Antibody Fv design against Streptomyces 8-oxo-dGTP diphosphatase

Target, 8-oxo-dGTP diphosphatase from Streptomyces: MPKPGSKHVAPSTASVMRTGRNRLAAAVVLHEGRVLLVRRSYRERFLPGVWGVPSGKLEPGELPEDAVLRELKEETGLSGEIIGTGGERTFISQWNGVTVENRQRNFLIRPLSLAVALPEPDQEYRWVPVEELDGFGLDDHNLGTIRQSLPHRTAGPRA

Starting Fv, numbered sequentially along each chain (H: heavy, L: light; target residues have no prefix): VH: EVKLEESGGGLVQPGRSMKLSCVASGFDLSYYYMNWVRQSPEKGLEWIAQIPGKSKDDETYYSDSVKGRFTISRDDSKSSVYLQMKNLRSEDMGIYYCTWPQGDGGNWGQGTSVTVSS VL: DVVMTQTPLSLPVSLGDQASISCRSSQSLVLMFGYNLLHWYLQKPGQSPKLLIHRASNRASGVPDRFSGSGSGTDFTLKISRVEAEDLGVYFCSQDLNVSITFGGGTKLELK

A model of the two together, with the target as the first chain:
């Protein structure tokens, strides 16, 4: 998702950091007590090989609900139905020497098919039981995204 | 098995040029970000240059110590990455590695030695 | 540039000892998703560097579990619980927060 940053000649004397902003949508796809996780291609410059939920940037004028279903289809080949919301999460990234604030809308999705098709040949996916997520080794952001979106009565507020 | 093999090093006089090669086998080089890193006793490991995979919307990058003198390039039909080094200086002396060091699949070649002698 | 400082520069040990190597960065390496973009390498005599630990605490494929990495932000540690002869060599930390990769100066693990 985020592109690699530029790094060679920084105007390091400026006290004001350049900042940018992205709006993202994330898909927590739940089927029979299992969440869909996808591993990033090792070909990615940014976080190669890291596991997470399908997600991507909103296009200009696009509603988050439409973005999440589009990104799910693009990244996994799956169609889905939104059955809940997981609110919003924010995180900081860097790109081309610019600090970027990312605001991510989260959605609970029921898949309409299970025929996963990943765009890169070295990618993997797993349907991971909810009770095994803590032991899977996800970063706090992905784990928090999932926890905020799950339908259980005891939604955990902190990641 | 994934392998990287550097070649093209040797003895060179200051101010002259040299071209290093890195040949990959066991994987499709064309999709990977590739780097040159050099090692000397005085400065240890130093990153030199990076070239993106062919399908990536990104640019080549260089360390300040070599910018304007070195050029990284690739020939995916030969599974190769190159480092063209011009106007060599004594501080460029060292062992040059090609590598993609990130993630669990990170690999380094065996290195090729560059000696700059007046 | 992000400066990486390793201590000690030389670490004499006996086989079977526990060893601990420190790496400190000039800025936080935890900027993205809570990951620490800090990696550890071992370079044995006459060889190229080999990845041991990536993202602070994840052992690379084939690396024995006597190696462990820890730390967050600017301070990181590599531990070897029981040093074996094949562990001797120079250890480097590195960061790749951006395109520029920078490395620590190295720690030589050697027999007393």
């Amino acid at each position: 998702m985020p592109k690699p940053g530029s790094k060679h000649v920084a105007p390091s004397t400026a006290s004001v950091m350049r900042t940018g902003r992205n709006r993202l949508a994330a898909a927590v796809v739940l089927h029979e007590g299992r969440v869909l996780l996808v591993r990033r291609s090792y070909r990615e410059r940014f976080l190669p090989g890291v596991w997470g939920v399908p997600s991507g940037k909103l296009e200009p004028g696009e509603l988050p609900e439409d973005a999440v279903l589009r990104e799910l289809k693009e990244e996994t080949g799956l169609s889905g139905e939104i059955i809940g919301t997981g609110g919003e999460r924010t995180f900081i990234s860097q790109w081309n020497g610019v600090t970027v604030e990312n605001r991510q809308r989260n959605f609970l999705i029921r898949p309409l098919s299970l025929a996963v098709a990943l765009p890169e040949p070295d990618q993997e996916y797993r349907w991971v039981p909810v009770e095994e997520l803590d032991g899977f080794g996800l970063d706090d952001h992905n784990l928090g995204t999932i926890r905020q979106s799950l339908p259980h009565r005891t939604a955990g507020p902190r990641a | 098995e994934v392998k990287l093999e550097e070649s093209g090093g040797g003895l060179v006089q200051p101010g002259r040029s040299m071209k290093l090669s890195c040949v990959a086998s066991g994987f499709d080089l064309s999709y990977y970000y590739m780097n040159w890193v050099r090692q000397s006793p005085e400065k240890g490991l130093e990153w030199i240059a990076q070239i993106p995979g062919k399908s990536k919307d990104d640019e080549t990058y260089y360390s300040d110590s070599v910018k304007g003198r070195f050029t990284i390039s690739r020939d995916d039909s030969k599974s190769s990455v190159y480092l063209q080094m011009k106007n060599l200086r004594s501080e460029d002396m060292g062992i040059y590695y090609c590598t993609w060091p990130q993630g669990d699949g990170g690999n380094w070649g065996q290195g090729t030695s560059v000696t700059v002698s007046s | 540039d992000v400066v990486m400082t390793q201590t000690p520069l030389s670490l004499p040990v006996s086989l079977g000892d526990q060893a601990s190597i420190s790496c400190r960065s000039s800025q936080s390496l935890v900027l993205m998703f809570g990951y620490n973009l800090l990696h550890w390498y071992l370079q044995k005599p006459g060889q190229s560097p080999k990845l041991l630990i990536h993202r602070a605490s994840n052992r690379a494929s084939g690396v024995p579990d006597r190696f462990s990495g820890s730390g967050s932000g600017t301070d990181f540690t590599l531990k070897i619980s029981r040093v074996e002869a094949e562990d001797l060599g120079v250890y480097f930390c590195s960061q790749d927060l951006n395109v520029s990769i920078t490395f620590g100066g190295g720690t030589k693990l050697e027999l007393k």

All structures and binding effects described here were computed, and none was measured.

Mutant 1. Replacing H:aspartate 58 with leucine, in CDR-H2, was predicted to impair binding relative to the starting design. The aspartate had only grazed the target's Arg45. The leucine mutant could not be placed reliably, so its contacts offered no explanation, although losing a negative charge near an arginine may have mattered. The starting sequence remained the working design.

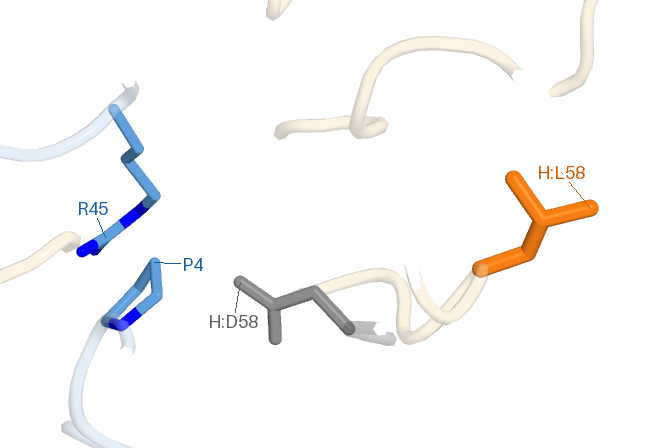
H:aspartate 58 to leucine, laid onto the earlier pose, with the old side chain in gray, the new one in orange, and target Pro4 and Arg45 in blue. Throughout, dashed lines are the polar contacts of just the one model drawn; a bond that most other predictions lack is treated as absent in the text.

Mutant 2. The replacement of L:leucine 31 by phenylalanine, in CDR-L1, gave a predicted gain. Leucine had rested against Ile92 and Gln94 on a target strand, whereas phenylalanine lay against the loop residues Phe46 and Leu47. This hydrophobic pair probably offered a good surface for an aromatic ring. L:Phe31 was carried forward.

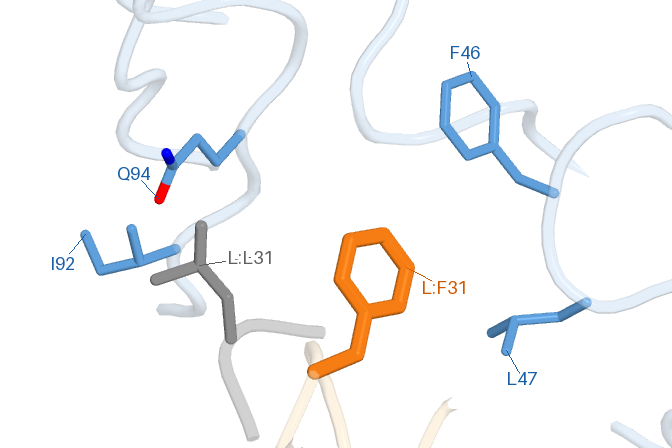
L:leucine 31 to phenylalanine, with target Phe46, Leu47, Ile92 and Gln94.

Mutant 3. With L:phenylalanine 33 changed to proline, also in CDR-L1, the modelled interaction got stronger. Phenylalanine had touched Leu47, Phe91, Asp139 and His141, and proline kept only Phe91. The pose shifted, however: the L:Val30 backbone gained a hydrogen bond to Gln94, while L:Phe31 bonded with Gln94 backbone to backbone and packed against Trp95. L:Met32 lost contact with Pro4 and Leu47. Proline restricts the backbone and may have favored a loop shape that fitted the target strand, outweighing the lost packing. L:Pro33 joined the working design.

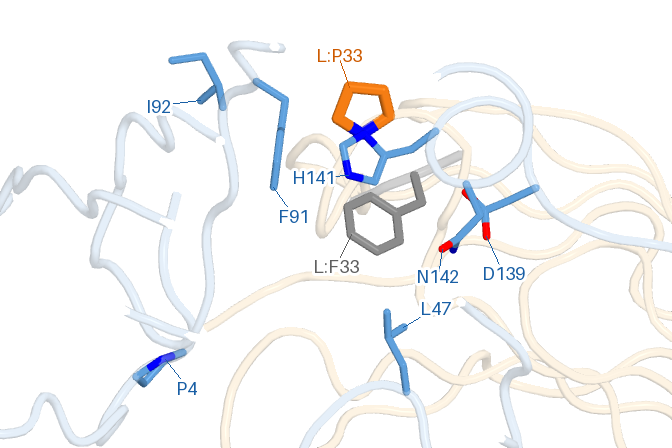
L:phenylalanine 33 to proline, among target residues including Leu47, Phe91, Asp139 and His141.

Mutant 4. Changing L:methionine 32 to tyrosine, in the same loop, caused a large predicted loss. Tyrosine kept methionine's contacts with Phe91, Ser93 and His141 and added Leu47, and elsewhere H:Asp104 reached Tyr42. These contacts did not account for the loss. Possibly a rigid ring with a polar hydroxyl fitted poorly where flexible methionine could adapt. L:Met32 was retained.

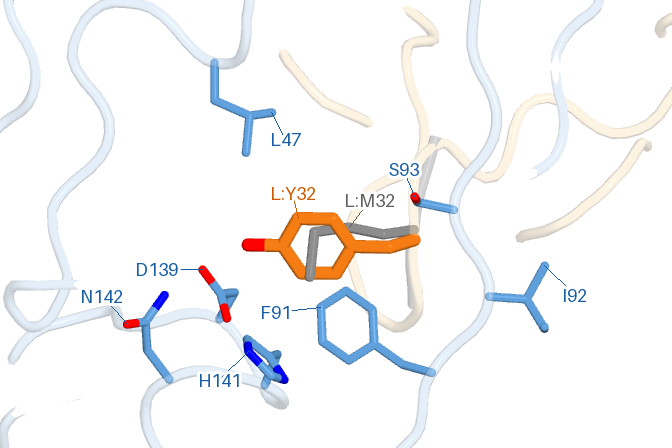
L:methionine 32 to tyrosine, with nearby target residues including Leu47, Phe91, Ser93 and His141.

Mutant 5. H:tyrosine 33 to methionine, in CDR-H1, weakened the modelled interaction. Tyrosine had packed against Arg45 in a target loop, but methionine scarcely reached it. A flat ring can lie along an arginine side chain, and the slimmer methionine probably could not supply that surface. The replacement was dropped.

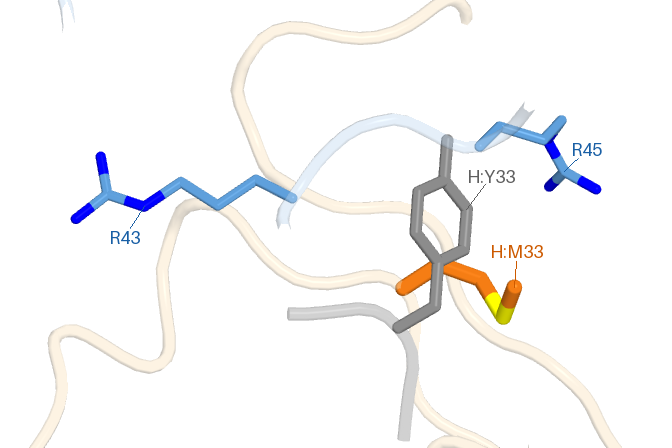
H:tyrosine 33 to methionine, beside target Arg43 and Arg45.

Mutant 6. The mutant taking H:tyrosine 33 to arginine was predicted to bind worse than the working design. Arginine preserved the packing against Arg45 but brought its own positive charge close to it. Repulsion was a likely cost, perhaps along with the missing aromatic ring. H:Tyr33 stayed.

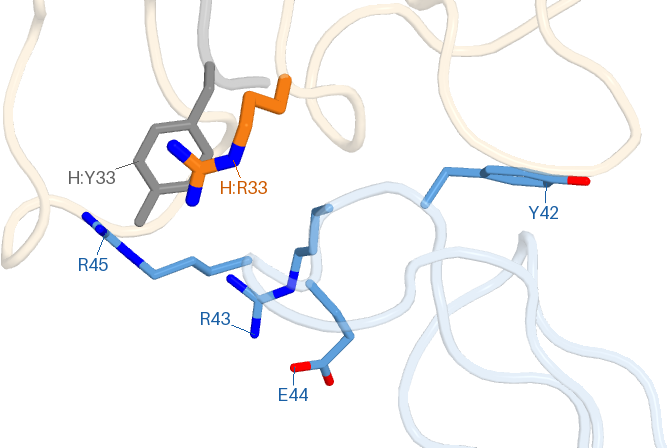
H:tyrosine 33 to arginine, with target Tyr42, Arg43, Glu44 and Arg45.

Mutant 7. A predicted loss followed the change of L:phenylalanine 31 to glutamate. Glutamate still touched Phe46 and Leu47 and kept the backbone hydrogen bond with Gln94, but it no longer reached Trp95. L:Asn98 also lost contact with Asn96. A carboxylate is costly to shield from water and probably suited this hydrophobic patch less well than the ring. The working design kept L:Phe31.

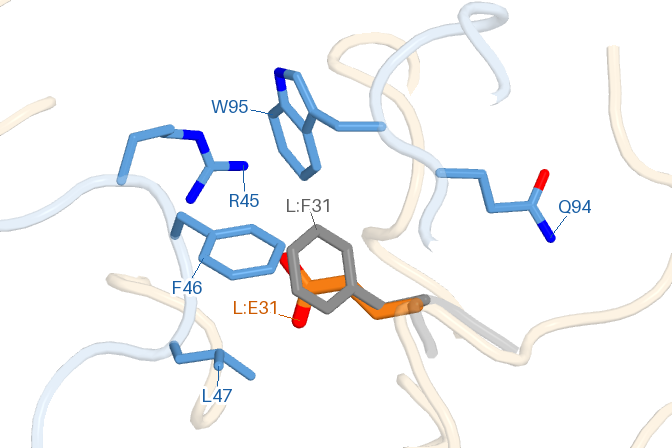
L:phenylalanine 31 to glutamate, with target Arg45, Phe46, Leu47, Gln94 and Trp95.

Mutant 8. H:glutamine 102 to phenylalanine, in CDR-H3, left predicted binding about the same. Glutamine had made marginal contact with Tyr42, and phenylalanine settled against Arg45 instead. The new packing brought no evident net benefit, and the replacement was not kept.

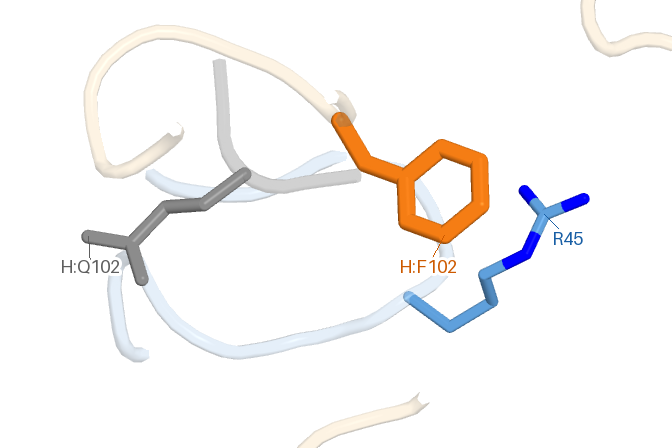
H:glutamine 102 to phenylalanine near target Arg45, with the earlier binder laid onto the new pose.

Mutant 9. Changing H:tyrosine 31 to aspartate, in CDR-H1, was predicted to improve binding. Both residues packed against Arg43, and aspartate also came near the similarly charged Glu120, so the contacts did not explain the gain. A smaller polar side chain may simply have sat more comfortably beside Arg43. H:Asp31 was carried forward alongside L:Phe31 and L:Pro33.

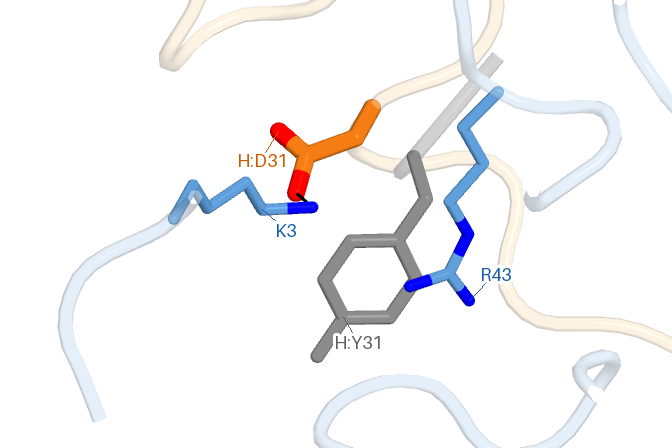
H:tyrosine 31 to aspartate, with target Lys3 and Arg43.

Mutant 10. The modelled interaction was essentially unchanged by H:tyrosine 33 to phenylalanine. The ring lay against Arg45 with or without its hydroxyl. Taken with the predicted losses for methionine and arginine, this suggested that the aromatic ring was the useful part of the side chain. Tyrosine remained in the working design.

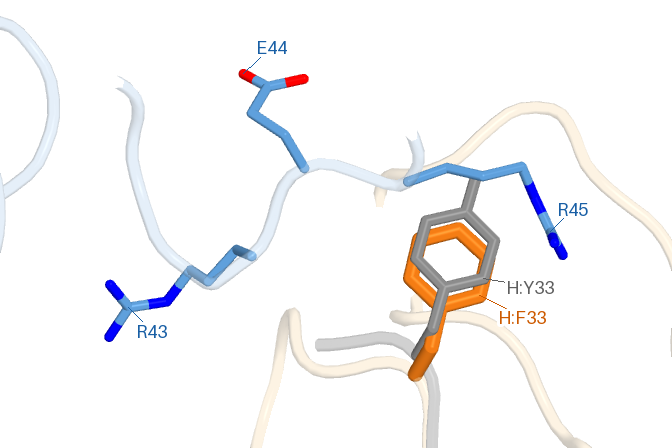
H:tyrosine 33 to phenylalanine, beside target Arg43, Glu44 and Arg45.

Mutant 11. L:asparagine 98 to glutamine, in CDR-L3, produced no clear predicted gain or loss. Either amide packed against Asn96 in a target loop, so the site appeared to tolerate the extra methylene without profiting from it. L:Asn98 was retained.

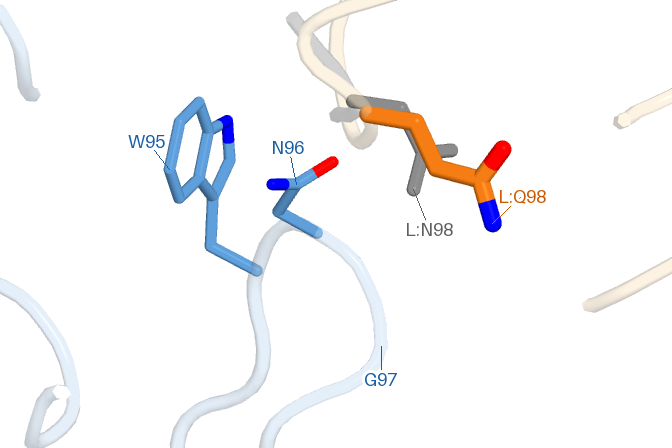
L:asparagine 98 to glutamine, with target Trp95, Asn96 and Gly97.

Mutant 12. With L:serine 28 changed to threonine, in CDR-L1, the Fv was predicted to bind about as well as before. Both residues only brushed Gln94, and the added methyl group was probably too peripheral to matter. The working design was left alone.

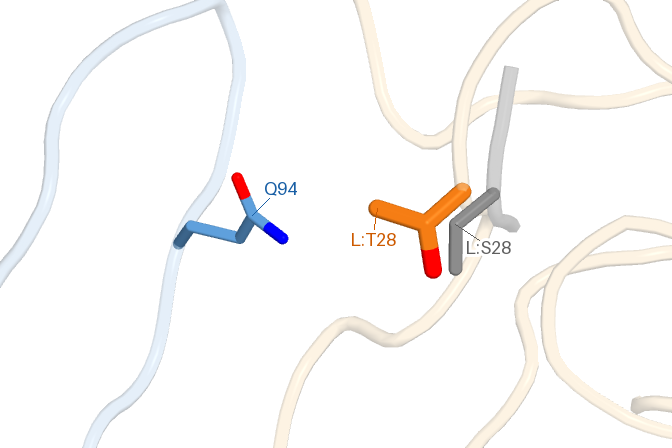
L:serine 28 to threonine, near target Gln94.

Mutant 13. The change of L:leucine 97 to tyrosine, in CDR-L3, was predicted to impair binding. Tyrosine preserved the packing against Gln94 and the hydrogen bonds from its backbone to Trp95 and to the Asn96 backbone. Elsewhere, though, L:Val30 lost its backbone hydrogen bond to Gln94, and L:Asn98 parted from Asn96. The bulkier ring may have disturbed the fit of its neighbors, and the replacement was discarded.

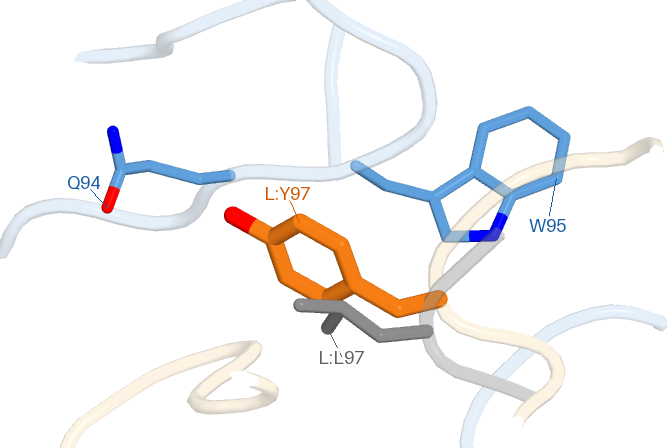
L:leucine 97 to tyrosine, with target Gln94 and Trp95.

Mutant 14. H:glycine 105 to leucine, in CDR-H3, made little difference to predicted binding. Leucine packed against Tyr42, which glycine had hardly reached, and H:Asp31 was no longer close to Glu120. Both changes looked favorable, so the contacts left the neutral result unexplained. H:Gly105 stayed.

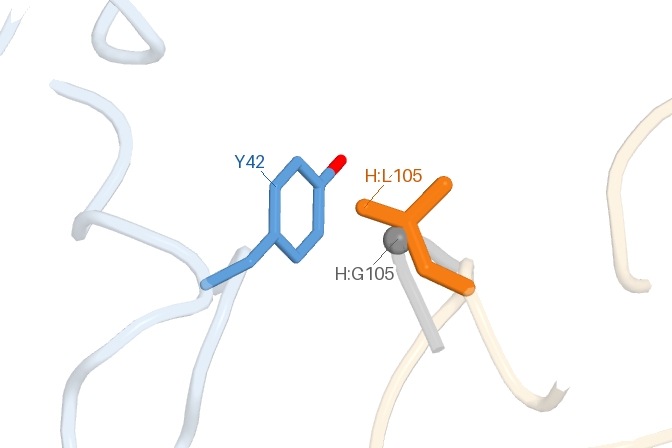
H:glycine 105 to leucine, beside target Tyr42.

Mutant 15. Predicted binding held roughly level when H:aspartate 31 was changed to asparagine. The amide kept the Arg43 packing and removed the pairing of negative charges with Glu120. This suggested that the earlier predicted gain owed more to exchanging tyrosine for a small polar residue than to adding a charge. H:Asp31 was retained.

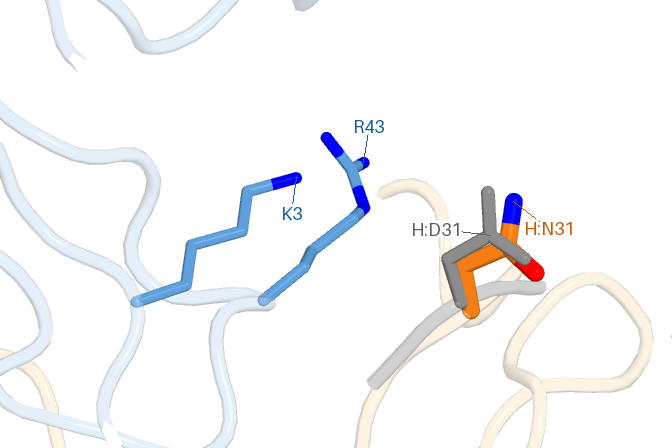
H:aspartate 31 to asparagine, with target Lys3 and Arg43.

The best design overall was mutant 9, which combined L:leucine 31 to phenylalanine, L:phenylalanine 33 to proline and H:tyrosine 31 to aspartate. It was predicted to bind far better than the starting Fv, and its interface was modelled with confidence.

Final Fv: VH: EVKLEESGGGLVQPGRSMKLSCVASGFDLSDYYMNWVRQSPEKGLEWIAQIPGKSKDDETYYSDSVKGRFTISRDDSKSSVYLQMKNLRSEDMGIYYCTWPQGDGGNWGQGTSVTVSS VL: DVVMTQTPLSLPVSLGDQASISCRSSQSLVFMPGYNLLHWYLQKPGQSPKLLIHRASNRASGVPDRFSGSGSGTDFTLKISRVEAEDLGVYFCSQDLNVSITFGGGTKLELK

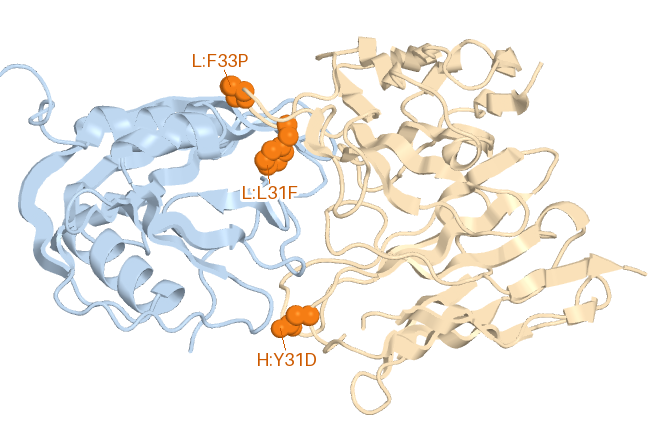
The final complex, with the target in pale blue, the binder in pale orange and the side chains that differ from the start as orange spheres.

On the light chain, the predictions favored hydrophobic packing combined with backbone hydrogen bonds to target Gln94, Trp95 and Asn96. In CDR-L1 this meant aromatic L:Phe31 against Phe46, Leu47 and Trp95, flexible L:Met32 against Phe91, Ser93 and His141, and L:Pro33, probably for loop shape. L:Tyr35, never varied, packed against Leu47 and Val50 and hydrogen-bonded to Asp139. In CDR-L3, the backbones of L:Asp96, L:Leu97 and L:Val99 engaged Trp95 and Asn96.

On the heavy chain, the predictions favored a small polar residue at H:31 beside Arg43, an aromatic ring at H:33 against Arg45, and keeping H:Asp58, which formed a salt bridge with Arg45 in the final model. H:Asp28 and H:Asp57 formed salt bridges with Arg43 and Lys7, respectively, but were not tested. Extra packing from H:102 or H:105 brought no predicted benefit. The replacements to avoid, according to the predictions, were glutamate at L:31, tyrosine at L:97, methionine or arginine at H:33, leucine at H:58 and, above all, tyrosine at L:32.